# Antibody Fv variants against a bacterial DUF739 family protein

An aspartate on a loop of the target, a bacterial DUF739 family protein, lies at the centre of the site examined here, between helices rich in lysine. The binder is an antibody Fv. All structures are computed models of target and binder together, and every binding outcome is a prediction drawn from them, not a measurement.

Target sequence: MINVLKLKARLKEKDLTQVELAKKMGIDPATLNKKLNNELGETLKVAEAQMMKEILEIPNSEVIEYFFK

Starting design: VH: EVTLKESGPALVKPTQTLTLTCTFSGFSMSTVGTRVGWIRQPPGKALEWLANILHDDFKTYNPSLKNRLTISKDTSKNQVVLTMTNMDPVDTATYYCARSRKLAYAVWGQGTMVTVSS VL: DIQMTQSPSSLSASVGDRVTITCLASEDIDGRLAWYQQKPGKAPKLLIYAADTLESGVPSRFSGSGSGTDYTLTISSLQPEDFATYYCQQTYDAAWTFGGGTKVEIK

The predicted pose of the binder on its target:
């Protein structure tokens, strides 16, 4: 489960939009939005969480706070 | 202190290619989370966003101008360069570069006026 | 891309008046909205980012509010130095679209 508020704050700190994040991950922006909002059974895959961690430079010590609420 | 300054020709003929350079200090394009953008403003008209470049060379462009714009960076020179092809008199404007922080243009250059005429 | 409709396009007000400028986004921008002030012959100056957060050094008479598609810049007590053109900008999308501007004239 993603901590959406924490992720949105990280995006702002990294000067990165959610649309730009989706593009870097190689997924459609609408699909990323559904995954972040848990809509219609859309969930974040392990590989997608790993890409987000790398793109946003989330430290290993903080991974649980972002991805395991 | 962060500063940015635009440079390039003041006069360009129709069909020519415009090259503008943004030279900045107080930050580096090697720093994660760094974004520089270009904005223009025709005399007496609204601001128009042109392009952004991020520290990792990720680039975004105004979709209506995408075929004419190229943005690039030279991190060692603290420069960002905008190239715009096939200039037309309607492209007459002041061109600004700006540094973004927290998803807003926090620091702007003074701008450079570019006139396109025969 | 996301269009920003700014209103009014111009207004006249007296010193001390409360001034309100609105900006409508063509789709939900989740508070990714900045406000700029531009005086004649000068570069724009950032006033507010993230819809409601005041940039350092900006007078407290300026405030921002809104969510979703509807955003507002308020000047609580207009000063002579506030005559300028004000722009909103969405930074939600890959294309950072500006509004058309609001020219504020002091009577």

Binder residues are marked HC (heavy chain) or LC (light chain), and unmarked residues belong to the target. Numbering is sequential along each chain.

In the starting model, the central aspartate, Asp15, meets the side chains of HC Arg35 and HC Ser100 and the backbone of HC Lys102 and HC Leu103. Around it, HC Phe58 lies against a target helix, HC Asp56 pairs with Lys24, LC Asp30 pairs with Lys8, and LC Trp96 rests on Thr17. Each design is built on the running best, initially the starting design, and compared with it.

## Design 1: HC Phe58 to Glu and LC Asp30 to Arg

It seems that HC Phe58 to Glu and LC Asp30 to Arg, placed together in the running best, are unfavorable to predicted binding. HC Phe58, in CDR-H2, covers Glu20, Lys23 and Lys24, while LC Asp30, in CDR-L1, forms a salt bridge with Lys8. The variant cannot be placed reliably on the target. An acid near Glu20 and a base near Lys8 could each be repelled, but their effects are not separated. Neither substitution is kept.

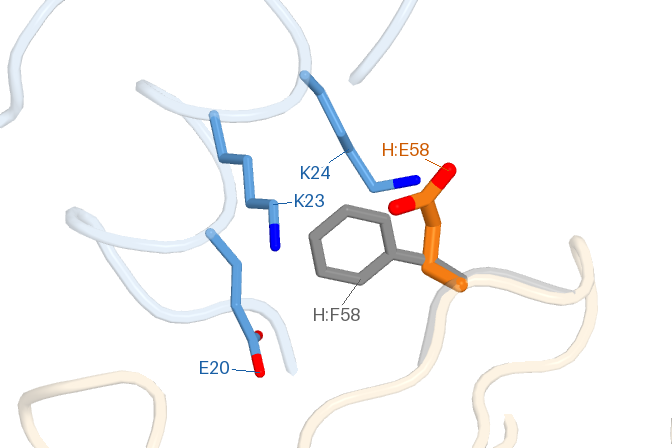
HC Phe58 to Glu, overlaid on the earlier pose, with the old side chain in gray, the new one in orange, and target Glu20, Lys23 and Lys24 in blue. Only one of the repeated predictions is pictured each time, with dashes for its possible hydrogen bonds; the discussion ignores those that don't recur across predictions.

## Design 2: LC Arg32 to Glu and LC Tyr92 to Trp

For binding to the target, LC Arg32 to Glu with LC Tyr92 to Trp is predicted to be strongly beneficial. In CDR-L1, the arginine's hydrogen bond to the Lys8 backbone gives way to a salt bridge between the glutamate and Lys12. In CDR-L3, the tyrosine only grazes Thr17, Gln18 and Val19, whereas the larger tryptophan settles against Gln18. An acid plausibly suits this lysine-bearing helix, and the indole offers more packing surface, but neither can be credited alone. This design becomes the running best.

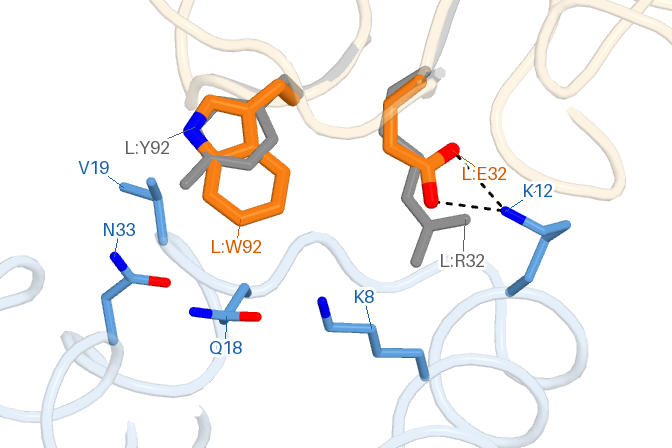
LC Tyr92 to Trp and LC Arg32 to Glu, with target Lys8, Lys12, Gln18, Val19 and Asn33.

## Design 3: HC Val32 to Ser

The HC Val32 to Ser mutant looks like an improvement in predicted binding. The CDR-H1 valine rests against Glu57, whereas serine hydrogen bonds to both Lys14 and Glu57. Nearby, HC Arg35 gains packing against Asp15. A small hydroxyl group probably suits these charged neighbors better than a branched hydrocarbon does. The serine is carried forward in the new running best.

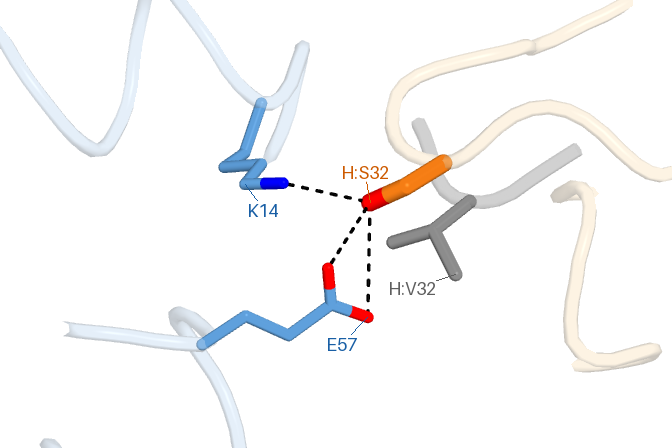
HC Val32 to Ser, with target Lys14 and Glu57.

## Design 4: HC Ser32 to Glu

If HC Ser32 to Glu is tested, it is expected to come out behind the running best. The hydrogen bonds to Lys14 and Glu57 disappear, and the glutamate lies against Glu57, bringing like charges together. HC Arg35 also loses its packing against Asp15. Repulsion and added bulk are likely causes, and serine is retained.

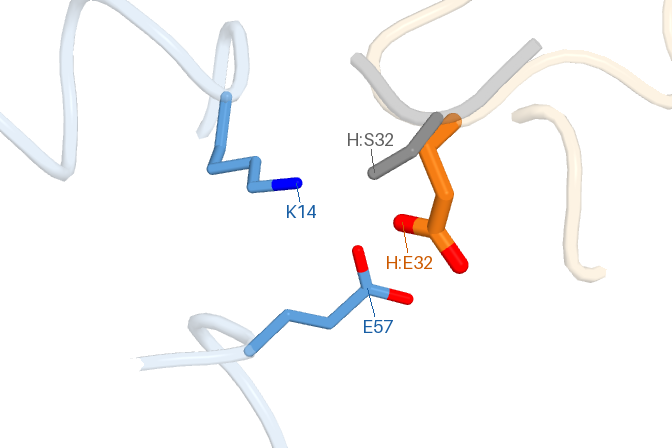
HC Ser32 to Glu, with target Lys14 and Glu57.

## Design 5: HC Arg35 to Ser

It seems that HC Arg35 to Ser is highly unfavorable to predicted binding. This CDR-H1 arginine forms salt bridges with Asp15 and Glu20, lies against Asp15 and hydrogen bonds to its backbone. The variant has no dependable modelled pose. Serine is presumably too short to reach these acids, and it has no charge to offset theirs. Arginine stays.

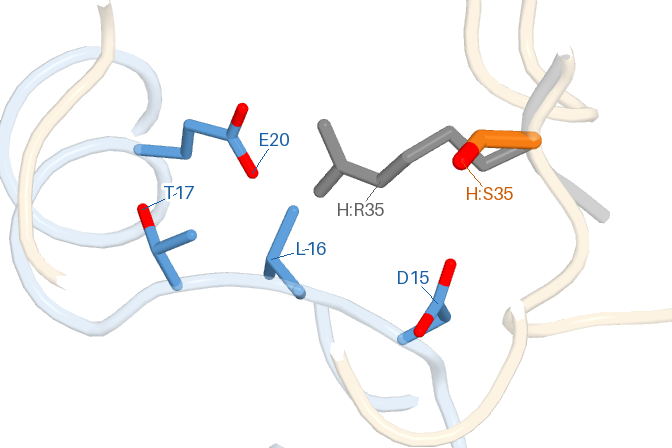
HC Arg35 to Ser, overlaid on the earlier pose, with target Asp15, Leu16, Thr17 and Glu20.

## Design 6: LC Ala50 to Gln

For binding to the target, LC Ala50 to Gln is predicted to be roughly neutral. The CDR-L2 alanine scarcely reaches Lys12. Glutamine packs against that lysine, but HC Lys102 ceases to do so, suggesting that one contact merely replaces another. The substitution is not kept.

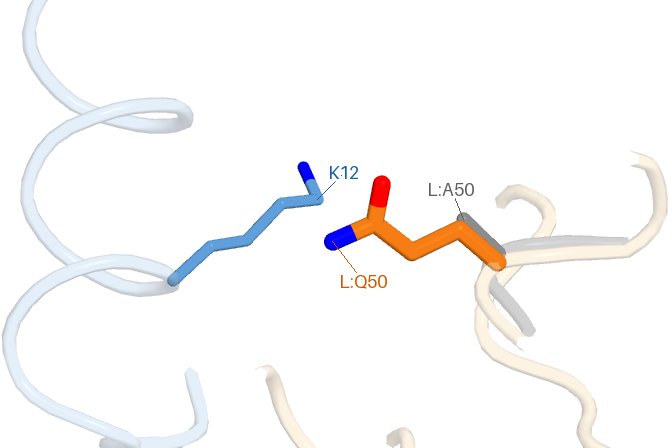
LC Ala50 to Gln, with target Lys12.

## Design 7: LC Ala94 to Ser

The LC Ala94 to Ser mutant looks about equal to the running best in predicted binding. The CDR-L3 alanine sits at the fringe of Thr17, Val19, Glu20 and Lys23, and serine adds a hydrogen bond to Lys23. That bond may do little more than replace bonds to water. Alanine is retained.

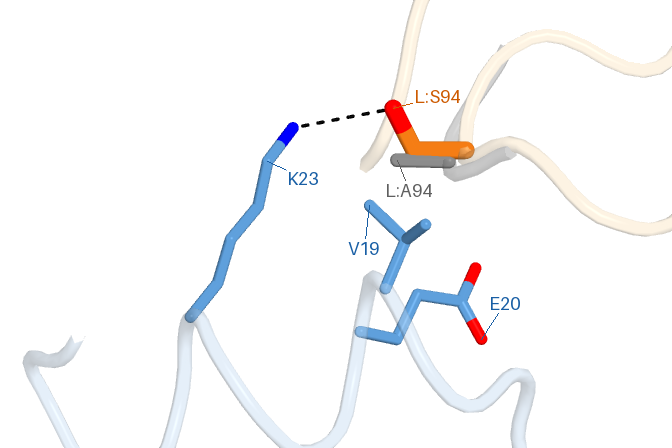
LC Ala94 to Ser, with target Val19, Glu20 and Lys23.

## Design 8: HC Phe58 to Asn and HC Lys102 to Tyr

If HC Phe58 to Asn and HC Lys102 to Tyr are tested together, they are expected to fall far behind the running best. HC Lys102, in CDR-H3, lies along Lys12 and hydrogen bonds to Asp15 through its backbone. The variant's placement is uncertain. Asparagine removes the aromatic surface over Glu20, Lys23 and Lys24, and tyrosine might distort the loop that holds Asp15. Either could be responsible, and both are dropped.

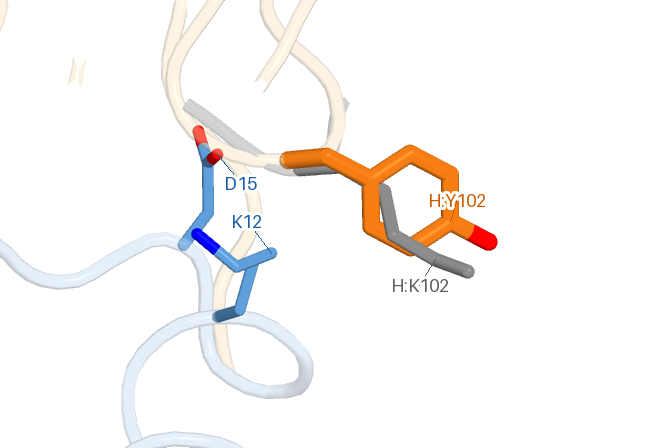
HC Lys102 to Tyr, overlaid on the earlier pose, with target Lys12 and Asp15.

## Design 9: HC Ser32 to Val and HC Arg35 to Tyr

Placed in the running best, HC Ser32 to Val and HC Arg35 to Tyr seem highly unfavorable to predicted binding. No reliable complex emerges. Valine, which reverses design 3, lacks the hydroxyl that bonds to Lys14 and Glu57, and tyrosine cannot form salt bridges with Asp15 and Glu20. Design 5 suggests that losing the arginine could explain much of the decline, although tyrosine is not tested alone. The running best is unchanged.

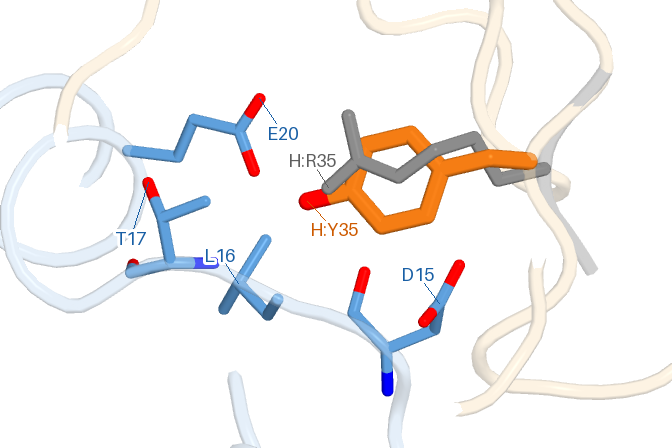
HC Arg35 to Tyr, overlaid on the earlier pose, with target Asp15, Leu16, Thr17 and Glu20.

## Design 10: HC Ser100 to Asn

For binding to the target, HC Ser100 to Asn is predicted to be severely detrimental. The CDR-H3 serine hydrogen bonds to Asp15, while the variant gives no trustworthy pose. Asparagine can also donate hydrogen bonds, so the difficulty is probably its size or geometry in the closely surrounded space beside Asp15. Serine is retained.

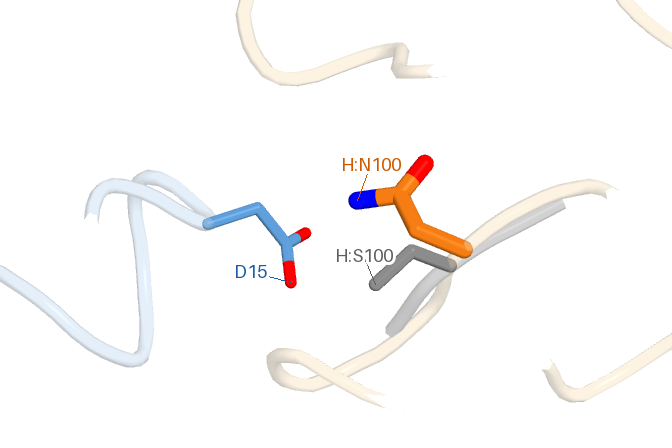
HC Ser100 to Asn, with target Asp15.

## Design 11: HC Leu103 to Ala and LC Asp30 to Gly

The mutant combining HC Leu103 to Ala and LC Asp30 to Gly looks like a large step backward in predicted binding. HC Leu103, in CDR-H3, bonds to Asp15 through its backbone and nestles against Asp15, Leu16 and Thr17. The modelled variant is too uncertain for its contacts to be read. Alanine would remove much of that packing and glycine the salt bridge to Lys8, but the share of each is unknown. Neither is kept.

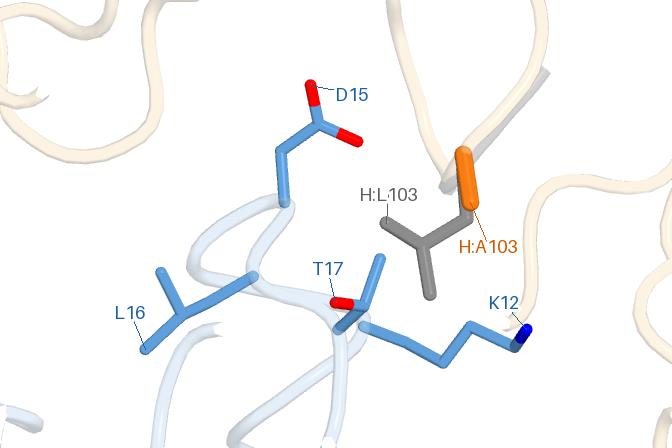
HC Leu103 to Ala, with target Lys12, Asp15, Leu16 and Thr17.

## Design 12: HC Ser32 to Asp and HC Ser100 to Lys

If HC Ser32 to Asp is tested with HC Ser100 to Lys, the pair is expected to come out far behind the running best. The first serine bonds to Lys14 and Glu57 and the second to Asp15, and without them no convincing pose is found. Aspartate may be repelled by Glu57. Lysine complements Asp15 in charge but may be too long to fit. Both serines stay.

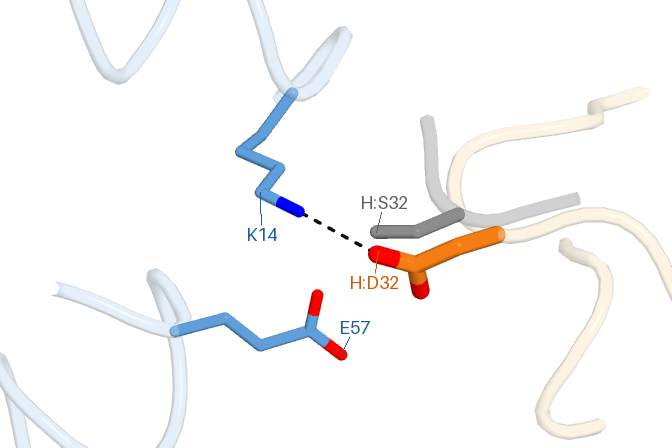
HC Ser32 to Asp, with target Lys14 and Glu57.

## Design 13: HC Leu103 to Asn

It seems that HC Leu103 to Asn is unfavorable to predicted binding. Asparagine preserves the backbone hydrogen bond and the packing at Asp15, and it adds a hydrogen bond to the Leu16 backbone. Packing against Leu16 and Thr17 is lost, however, and the new polar contact apparently does not make up for it. Leucine is retained.

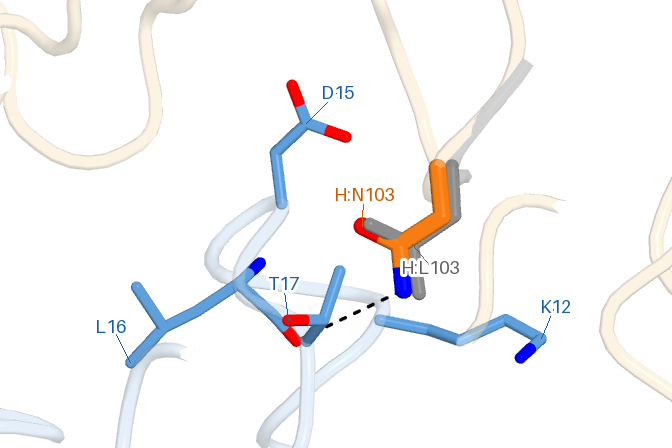
HC Leu103 to Asn, with target Lys12, Asp15, Leu16 and Thr17.

## Design 14: HC Ser32 to Glu and HC Phe58 to Leu

For binding to the target, HC Ser32 to Glu with HC Phe58 to Leu is predicted to be detrimental. In place of the serine's hydrogen bonds, glutamate packs against Lys14 and Glu57, forming a salt bridge with the former but sitting close to the latter's negative charge. Leucine keeps the phenylalanine's contact with Glu20 and loses Lys23 and Lys24. Elsewhere, HC Leu54 gains packing against Glu20, and HC Arg35 loses packing against Asp15. Because the glutamate alone is unfavorable in design 4, the leucine's effect is unresolved. Neither is kept.

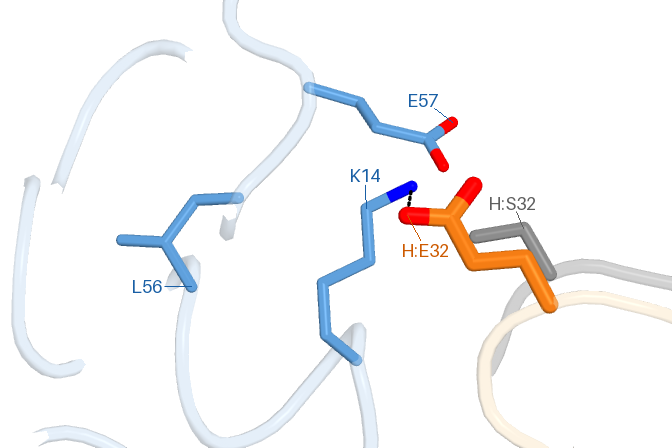
HC Ser32 to Glu, with target Lys14, Leu56 and Glu57.

## Design 15: HC Ser100 to His

The HC Ser100 to His mutant looks like a major setback for predicted binding. A ring replaces the hydroxyl that bonds to Asp15, and the binder is no longer placed with confidence. As with asparagine and lysine, the likely explanation is a lack of room for the larger side chain. Serine is retained.

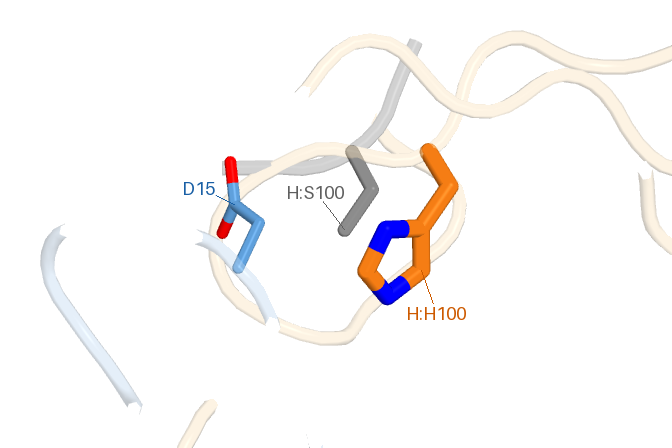
HC Ser100 to His, with target Asp15.

## Design 16: HC Leu103 to Phe

If HC Leu103 to Phe is tested, it is expected to come out behind the running best. Phenylalanine keeps the backbone bond to Asp15 and the packing against Asp15, Leu16 and Thr17, and it also reaches Leu11 and Lys12. These contacts do not explain the decline, although the rigid ring may fit with some strain. Leucine stays.

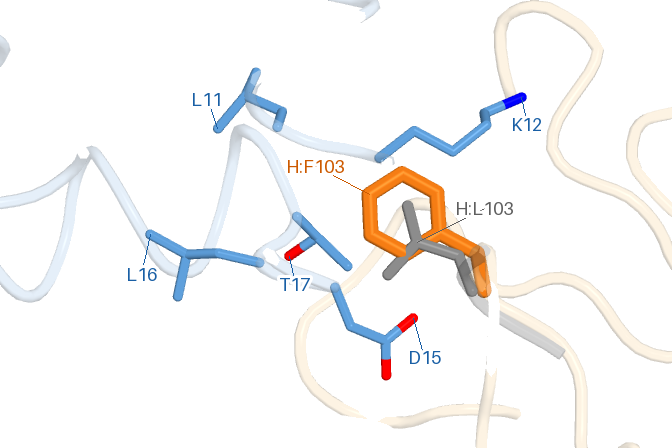
HC Leu103 to Phe, with target Leu11, Lys12, Asp15, Leu16 and Thr17.

## Design 17: HC Leu103 to Phe and LC Asp30 to Lys

It seems that HC Leu103 to Phe and LC Asp30 to Lys are together unfavorable to predicted binding. Phenylalanine again extends the leucine's contacts to Leu11 and Lys12. The salt bridge to Lys8 is lost, and LC Lys30 only brushes Asn33. The charge reversal may carry a cost, but phenylalanine alone is already unfavorable. Neither substitution is kept.

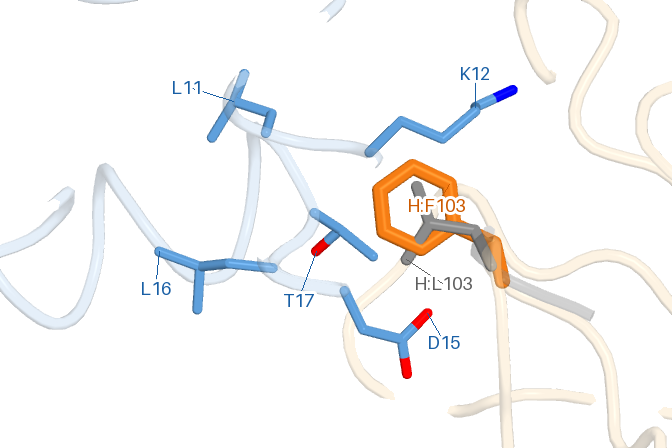
HC Leu103 to Phe in design 17, with target Leu11, Lys12, Asp15, Leu16 and Thr17.

## Overall best design

Design 3 is the overall best, with predicted binding far better than that of the start. It carries HC Val32 to Ser, LC Arg32 to Glu and LC Tyr92 to Trp, and its interface is modelled with confidence.

Final design: VH: EVTLKESGPALVKPTQTLTLTCTFSGFSMSTSGTRVGWIRQPPGKALEWLANILHDDFKTYNPSLKNRLTISKDTSKNQVVLTMTNMDPVDTATYYCARSRKLAYAVWGQGTMVTVSS VL: DIQMTQSPSSLSASVGDRVTITCLASEDIDGELAWYQQKPGKAPKLLIYAADTLESGVPSRFSGSGSGTDYTLTISSLQPEDFATYYCQQTWDAAWTFGGGTKVEIK

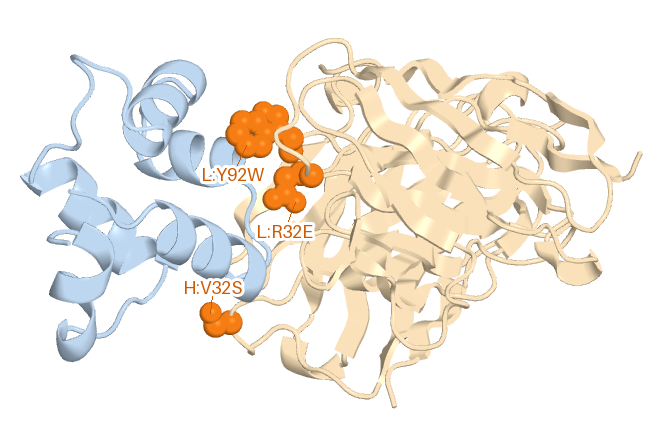
The whole final complex, with the target in pale blue, the binder in pale orange, and side chains that differ from the start as orange spheres.

## What this target wants from a binder

The predictions favor a close fit around Asp15: a long, positive arginine at HC 35 that also reaches Glu20, a small hydroxyl at HC 100, and backbone hydrogen bonds from HC 102 and HC 103. At HC 103, they prefer a medium-sized aliphatic leucine to a polar or aromatic side chain.

Around this core, they favor serine at HC 32 to bridge Lys14 and Glu57. They also favor, as a pair, glutamate at LC 32 facing Lys12 and tryptophan at LC 92 against Gln18 and Val19. The best model retains an acid at LC 30 and an aromatic ring at HC 58, though these are varied only alongside other substitutions. HC Asp56 and LC Trp96 contact the target but are untested.

The predictions argue against removing HC Arg35, enlarging HC Ser100 or placing an acid at HC 32 beside Glu57. Added contacts at LC 50 and LC 94 bring no clear predicted gain, so matching size and charge appears to matter more than touching more of the target.